Interviewer: The target is a PEP-CTERM protein-sorting domain-containing protein from Moorena.

Target sequence: MNIKPSLMAAATVTIAASTLNAISAEAAVLDFDISPFTGDPATVNITLEEVGNDVKFNFEVTDTLADITGVFFDINDTFNLNSNDLSVSGNDVTGSLVTNTSNLGNGVNLNGGGPSNPGSFDFGLKIGTNGIGTDDIQSTSFTLSHATEALTLDMFEEQKFGVRLQSVGSNREGSSKLTAISPIKVIRPSDPKPVSVPEPSTLLGLGLFAVGLAGTRRIV

Starting minibinder: SAEEVEKQYDKDVAKFLKLQKQFVEAKKKAPLEQKKAIEKQKNKVEAQFFKIEREYFKWKAELAQ

Folding the sequences together gives this model.
């Protein structure tokens, strides 16, 4: 019986594929919190990551109910990017990049706060629909790209960031305007071990159902 | 009672915010292949909470009438 040469070829391909999947360990990230310069208490976590030649932004309101309505940021001017070549993509993005602004219209602004006011930003971006509060945006992501240049995290280190929040708090009546200076990036080591993830149905579903909220509307 | 429903809603808000913080931290620590699954679970929890919130504010609006 002849030895099957196809068996040896399949083993070789398997080794090459597994080594490529292990190399994601060296992703750099900007990861920081921002807090109010005026308005109600709130914290937004911001992360930036390089994705190919682009930068992905992620915003999470972490400590209160809120609606993200606008985001603002600077780009380090030493990189001499042509701002006309920038573009954004994201499911919650409802406007174009606006340059040199702190005001996106319809109440979406970072004005006020007296001497704590951060001033204008290189860019502002409207998030969500019209700011009327029909679609609450507790977290959002978008990708920034440039037509002719690769974007890098270095361009966003030690830069001013801002966020406008509306419908803040458990009663949805507050608002907040947040700013910070971003840090330098860190290298986040890849860990192949799974992490513990909360079980969603066990923690939320018992509260209001136990009180019988769905049935109270028909009483008298 | 109305006070019992309002107190329970405040507890549900606190539970949701704690879960959201846990998802954010878990996603940061997770290997790349797990991050998408964590985000999907987080989105399910958010959808469940926003449904509760909508029912609560409907109930509050009818109570004020």
């Amino acid at each position: 019986m002849n030895i099957k040469p196809s068996l040896m070829a399949a083993a070789t391909v398997t080794i090459a594929a597994s080594t490529l999947n292990a190399i994601s360990a060296e992703a750099a990230v900007l990861d920081f919190d921002i807090s109010p310069f005026t308005g109600d208490p709130a914290t937004v976590n911001i992360t930036l990551e390089e994705v190919g030649n682009d930068v992905k932004f992620n915003f999470e309101v972490t400590d209160t109910l809120a609606d993200i309505t606008g985001v603002f940021f600077d780009i380090n001017d030493t990189f001499n990017l042509n701002s006309n070549d920038l573009s954004v993509s994201g499911n919650d993005v409802t406007g174009s990049l606006v340059t040199n602004t702190s005001n996106l219209g319809n109440g979406v602004n970072l004005n006020g706060g007296g001497p704590s006011n951060p001033g204008s930003f290189d860019f502002g971006l409207k998030i969500g629909t019209n700011g009327i509060g029909t679609d609450d945006i507790q977290s959002t992501s978008f990708t920034l790209s440039h037509a002719t240049e690769a974007l890098t995290l270095d361009m966003f280190e030690e830069q001013k960031f801002g966020v406008r929040l509306q419908s803040v708090g458990s009663n949805r009546e507050g608002s907040s305007k947040l700013t910070a200076i971003s840090p330098i990036k860190v290298i986040r080591p890849s860990d192949p071990k799974p992490v513990s993830v909360p079980e969603p149905s066990t923690l939320l579903g018992l509260g209001l159902f136990a009180v019988g909220l769905a049935g109270t509307r028909r009483i008298v | 009672s109305a006070e019992e429903v309002e107190k329970q809603y405040d507890k549900d808000v606190a539970k949701f915010l704690k879960l959201q913080k846990q998802f954010v931290e878990a996603k940061k620590k997770a290997p790349l292949e797990q991050k998408k699954a964590i985000e999907k679970q987080k989105n399910k929890v958010e959808a469940q909470f926003f449904k509760i919130e909508r029912e609560y504010f409907k109930w509050k609006a009818e109570l004020a009438q």

All structures and binding outcomes here are computed predictions, not experimental measurements.

The first round is K29L. What happens?

Designer: Binder K29 only grazes target D191 and V195, yet the edit ranks far worse than the start. The variant has no reliable predicted pose, and those faint contacts don't explain why.

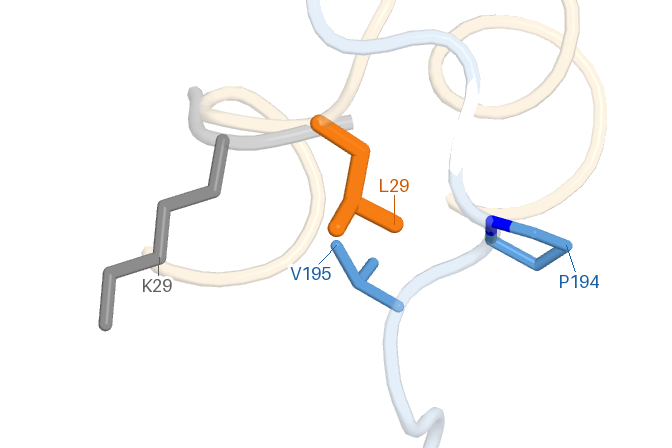
K29L laid onto the earlier pose near target P194 and V195, with the old side chain gray, the new one orange and target residues blue. Here and below, any dashes link polar atoms that lie close in one sampled model; the discussion ignores those that don't recur across predictions.

Interviewer: What about V13K?

Designer: V13 rests against target L65 and S170. Lysine comes out far behind in the prediction, so we keep the start. No dependable pose emerges, perhaps because a long, charged side chain fits poorly against that leucine.

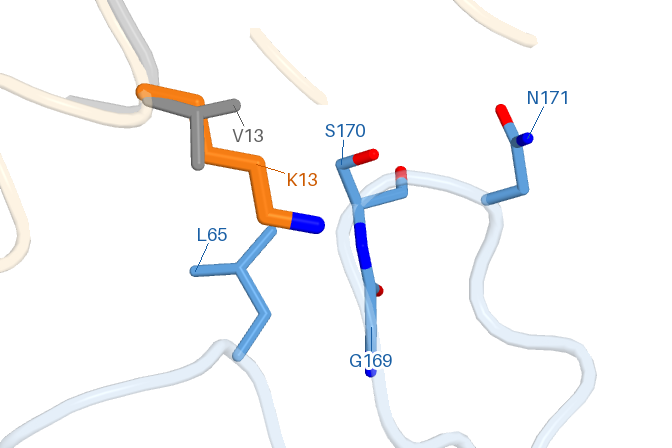
V13K laid onto the earlier pose near target L65, G169, S170 and N171.

Interviewer: And D12N+V24I?

Designer: D12 skims target L204, G207 and L208, while V24 sits against target E60. Predicted binding is greatly improved, and this becomes the working design. N12 lies against target L206 and F209, and I24 keeps the E60 contact. Removing a charge beside a hydrophobic helix plausibly helps, but neither edit can be credited separately.

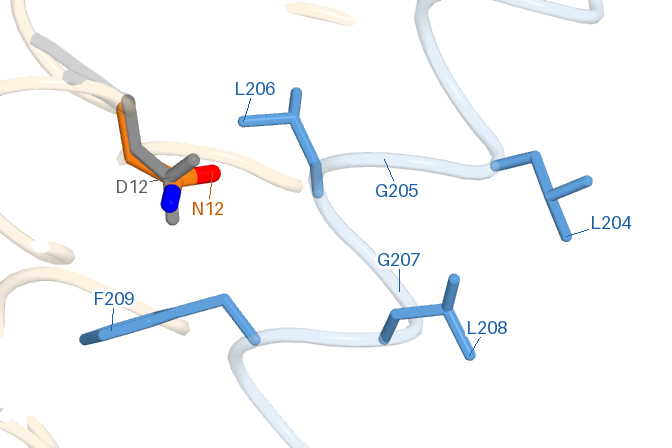
D12N beside target residues L204 through F209.

Interviewer: How does V45M fare on that background?

Designer: V45 contacts target L203. Predicted binding is essentially unchanged, so valine stays. Methionine meets the same leucine, suggesting that either hydrophobic side chain serves.

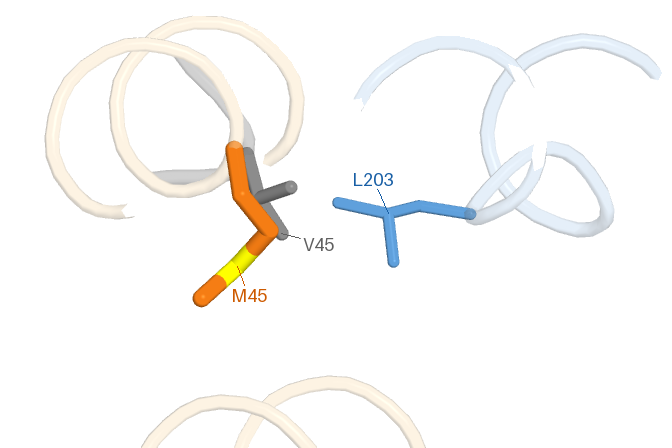
V45M beside target L203.

Interviewer: What does K29G+F57L do?

Designer: K29 brushes target D191 and V195, and F57 leans on target N171 and R172. The pair scores far below the working design. G29 grazes target R188 and P192, L57 scarcely reaches R172, and binder K28 loses its hydrogen bond to target N45. Glycine may loosen the helix, or the aromatic ring may be missed.

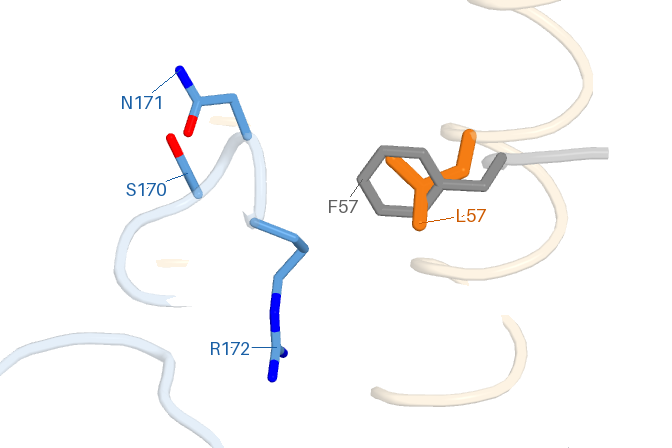
F57L beside target S170, N171 and R172.

Interviewer: And E53W+R54N?

Designer: E53 forms a salt bridge with target R172 near the like-charged D136, while binder R54 has no lasting partner. This ranks far worse, with no trustworthy pose. Tryptophan might crowd that charged patch, but the loss of R54 could also matter.

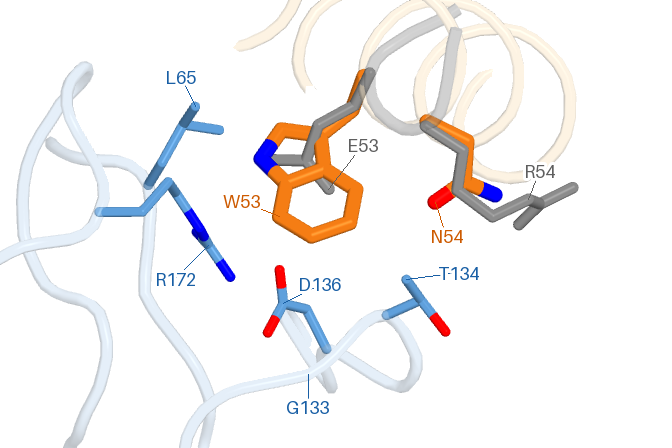
E53W+R54N near target L65, G133, T134, D136 and R172.

Interviewer: What happens with Q34S+K60L?

Designer: Q34 lies against target P194 and V195, hydrogen bonding to the V195 backbone, and K60 brushes target N171. Predicted binding is sharply reduced. S34 only grazes target L20, and L60 finds no regular partner. Serine is probably too short for the backbone bond, though the two effects aren't separated.

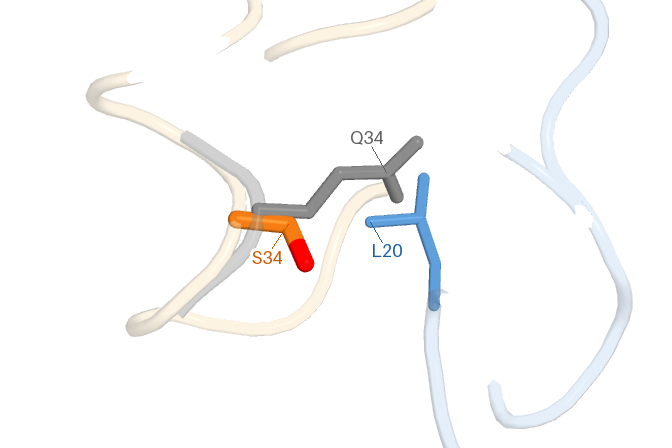
Q34S near target L20, with the old binder laid onto the new pose.

Interviewer: How about E46K?

Designer: E46 makes glancing contact with target S139. Lysine comes out ahead in the prediction and joins the working design. K46 has no steady partner, and binder K27 loses a salt bridge with target E60, so direct contacts don't explain the gain. A positive charge may simply suit a neighborhood containing target E60 and D136.

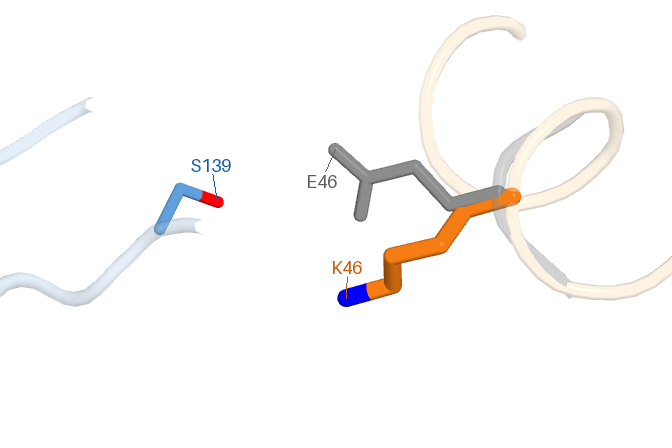
E46K near target S139.

Interviewer: What does I38R do?

Designer: I38 nestles against target V197. Arginine scores below the working design. It still reaches V197, but binder Q34 loses its packing and backbone hydrogen bond with target V195. The longer, charged side chain seems to disturb the fit along this loop.

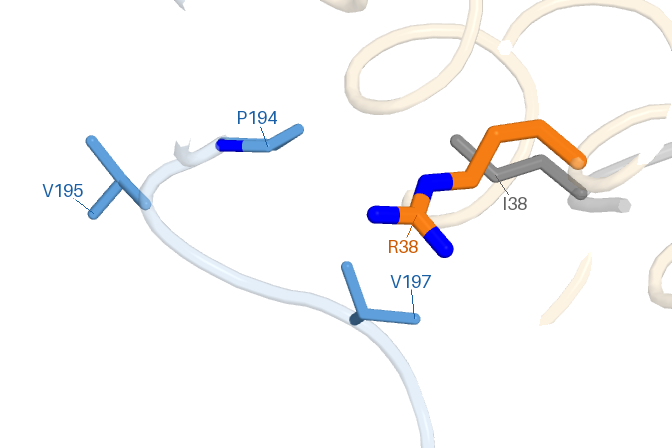
I38R beside target P194, V195 and V197.

Interviewer: And F50L?

Designer: F50 rests on target D136. The variant ranks about level, so phenylalanine stays. L50 makes no consistent contact, while binder K46 gains a hydrogen bond to the D136 backbone. The ring appears dispensable.

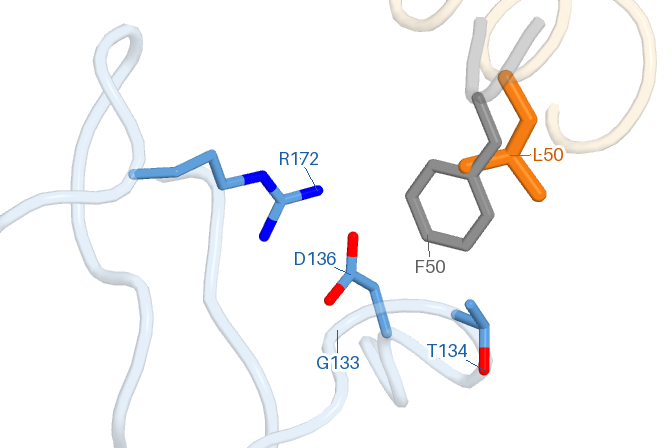
F50L near target G133, T134, D136 and R172.

Interviewer: What about N12K+F50E?

Designer: N12 touches target F209, and F50 touches target D136. The pair falls far behind in the prediction. K12 hydrogen bonds to the backbone of target G205, and E50 brings a negative charge close to D136. Repulsion there, a charge beside the hydrophobic helix, or both could be responsible.

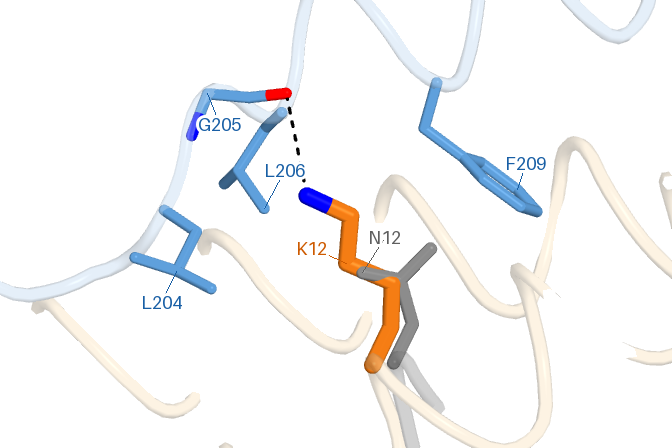
N12K beside target L204, G205, L206 and F209.

Interviewer: And N12M+F50H, at the same positions?

Designer: Starting from those same contacts, predicted binding is about unchanged, and the pair isn't kept. M12 settles against target G205, and H50 skims target D136. Both are largely uncharged, which fits the idea that charge caused the previous round's drop.

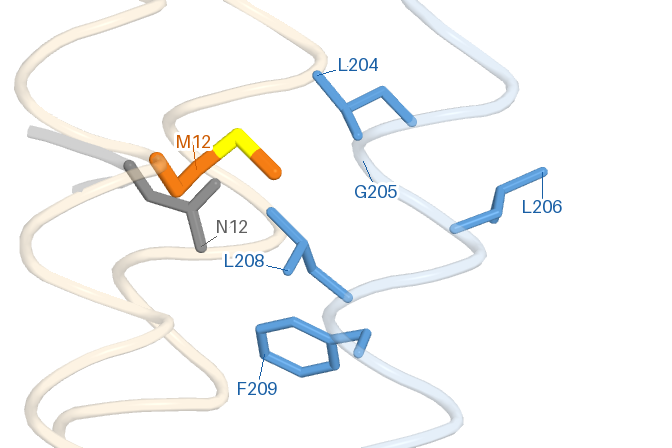
N12M beside target L204, G205, L206, L208 and F209.

Interviewer: How does V5I fare?

Designer: V5 sits against target T216. Isoleucine scores about even and isn't adopted. It only brushes target F209, L213 and T216, so the extra carbon apparently adds little useful packing.

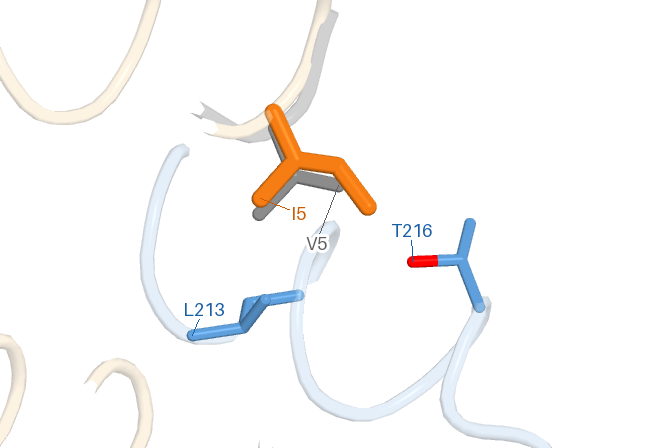
V5I near target L213 and T216.

Interviewer: What happens with K58A?

Designer: K58 lies near target R217, another positive charge. The prediction is roughly a tie, so lysine remains. Alanine has no stable contact, and binder V5, N12 and L19 lose packing, which may offset any relief from repulsion.

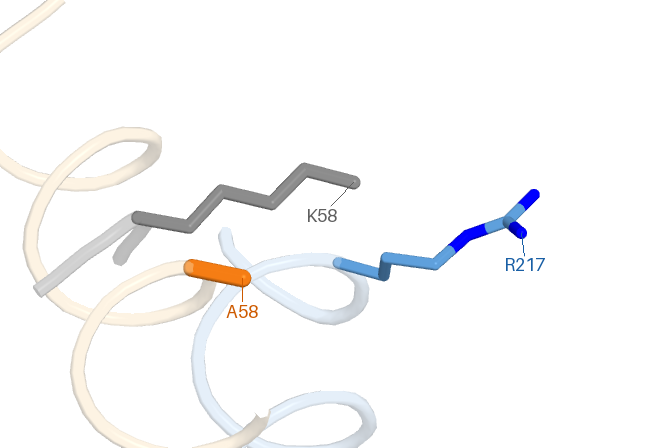
K58A near target R217.

Interviewer: And V5M?

Designer: Valine's partner is again target T216. Predicted binding holds about steady, and the working design stands. Methionine reaches target L213 as well, but contacts elsewhere are both gained and lost. This position seems tolerant of different hydrophobic sizes.

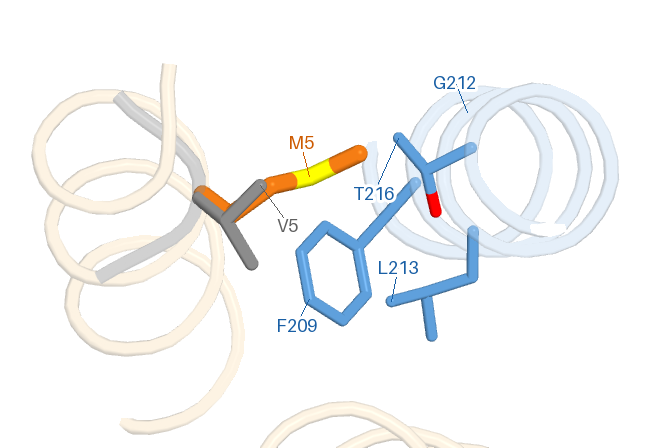
V5M near target F209, G212, L213 and T216.

Interviewer: What does F50M do?

Designer: F50 still leans on target D136. Methionine ranks about the same and isn't carried forward. It hardly reaches D136, again suggesting that close packing there contributes little.

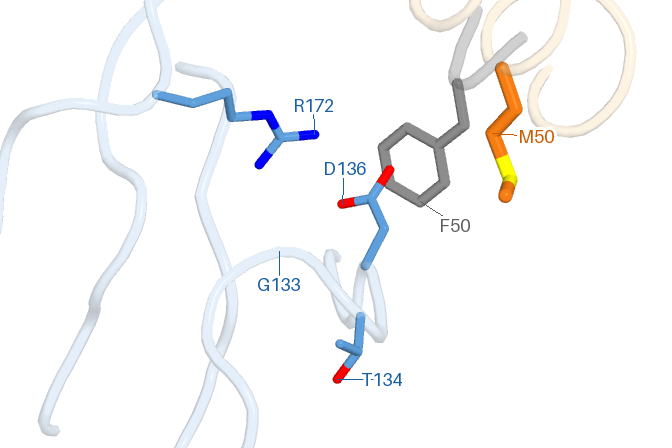
F50M near target G133, T134, D136 and R172.

Interviewer: How about P31D+V45M?

Designer: P31, in the loop between the binder's helices, contacts target K193 and P194, and V45 contacts target L203. Predicted binding is reduced. D31 only grazes target L20, M45 skims L203, and binder Q34 loses its hold on target P194 and V195. Since V45M alone is neutral on the earlier background, P31D is the likelier cause, perhaps because proline's rigidity positions the loop.

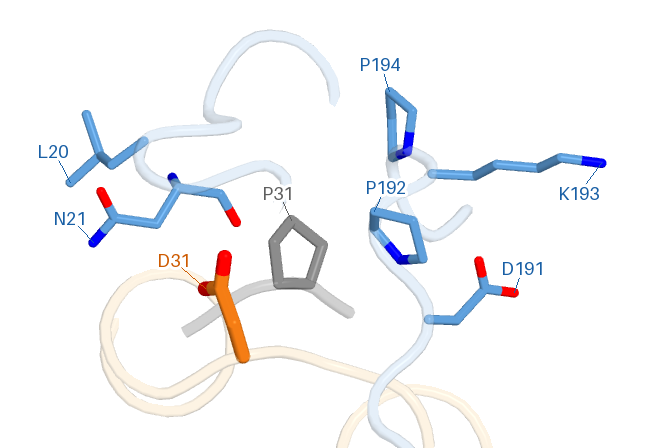
P31D near target L20, N21 and D191 through P194.

Interviewer: And E53R?

Designer: E53 touches target I132 and pairs with target R172, close to D136. The charge reversal scores level with the working design, so glutamate stays. R53 forms a salt bridge with target D136, hydrogen bonds to the backbone of target G169 and S170, and lies against target L65 and the now like-charged R172. Either charge seems to bring both attraction and repulsion here.

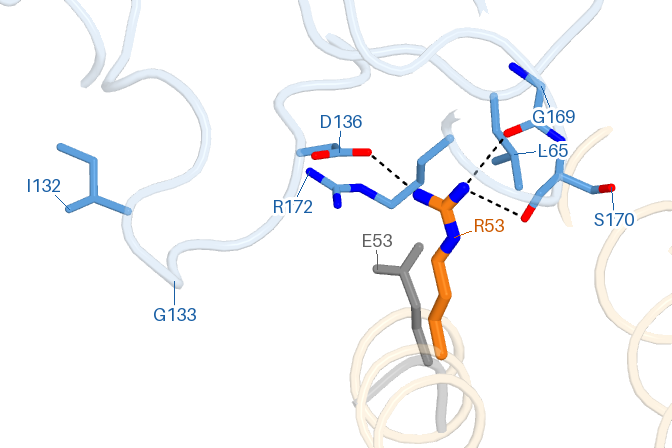
E53R among target L65, I132, D136, G169, S170 and R172.

Interviewer: Which design is best overall?

Designer: The one carrying D12N+V24I+E46K, which ranks far better than the start and has a confidently predicted interface.

Its sequence: SAEEVEKQYDKNVAKFLKLQKQFIEAKKKAPLEQKKAIEKQKNKVKAQFFKIEREYFKWKAELAQ

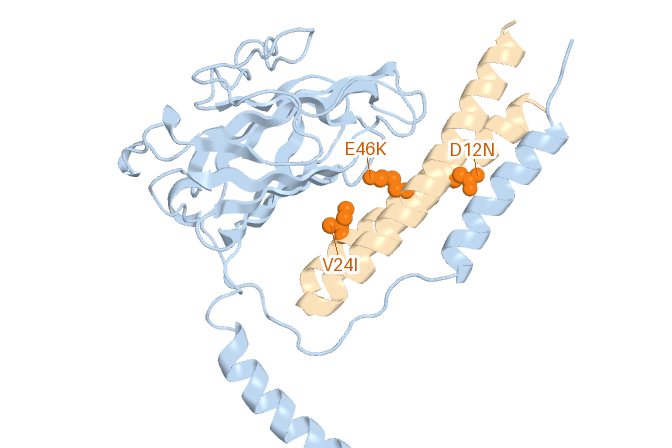
The whole final complex, with the target pale blue, the binder pale orange and the D12N, V24I and E46K side chains as orange spheres.

Interviewer: So what does this target want from a binder?

Designer: The predictions favor mostly uncharged packing on three areas. Binder V13, F16 and F49 gather around target L65. Binder L19, F23 and I38 cover target V197 and P198. Binder Y9, N12, V45, I52 and W59 follow the target's hydrophobic helix from L203 to L213. Many of these roles rest on modelled contacts alone.

Around those areas, the predictions favor keeping binder P31 against target K193 and P194, Q34 within reach of the target's V195 backbone, and aromatic F57 against target R172. Binder K28, K42, E53 and E62 supply salt bridges to target D31, E60, R172 and R217, respectively. Lysine is preferred to glutamate at binder position 46, while positions 5, 45, 50 and 58 allow some variety and 53 accepts either charge.

They disfavor a positive charge at binder positions 13 and 38. Less certainly, because the edits come in pairs, they disfavor a charge at 12, an acid at 31 or 50, and a short side chain at 34. They also favor leaving binder K29 alone: it hardly contacts the target, yet both variants that replace it rank far worse.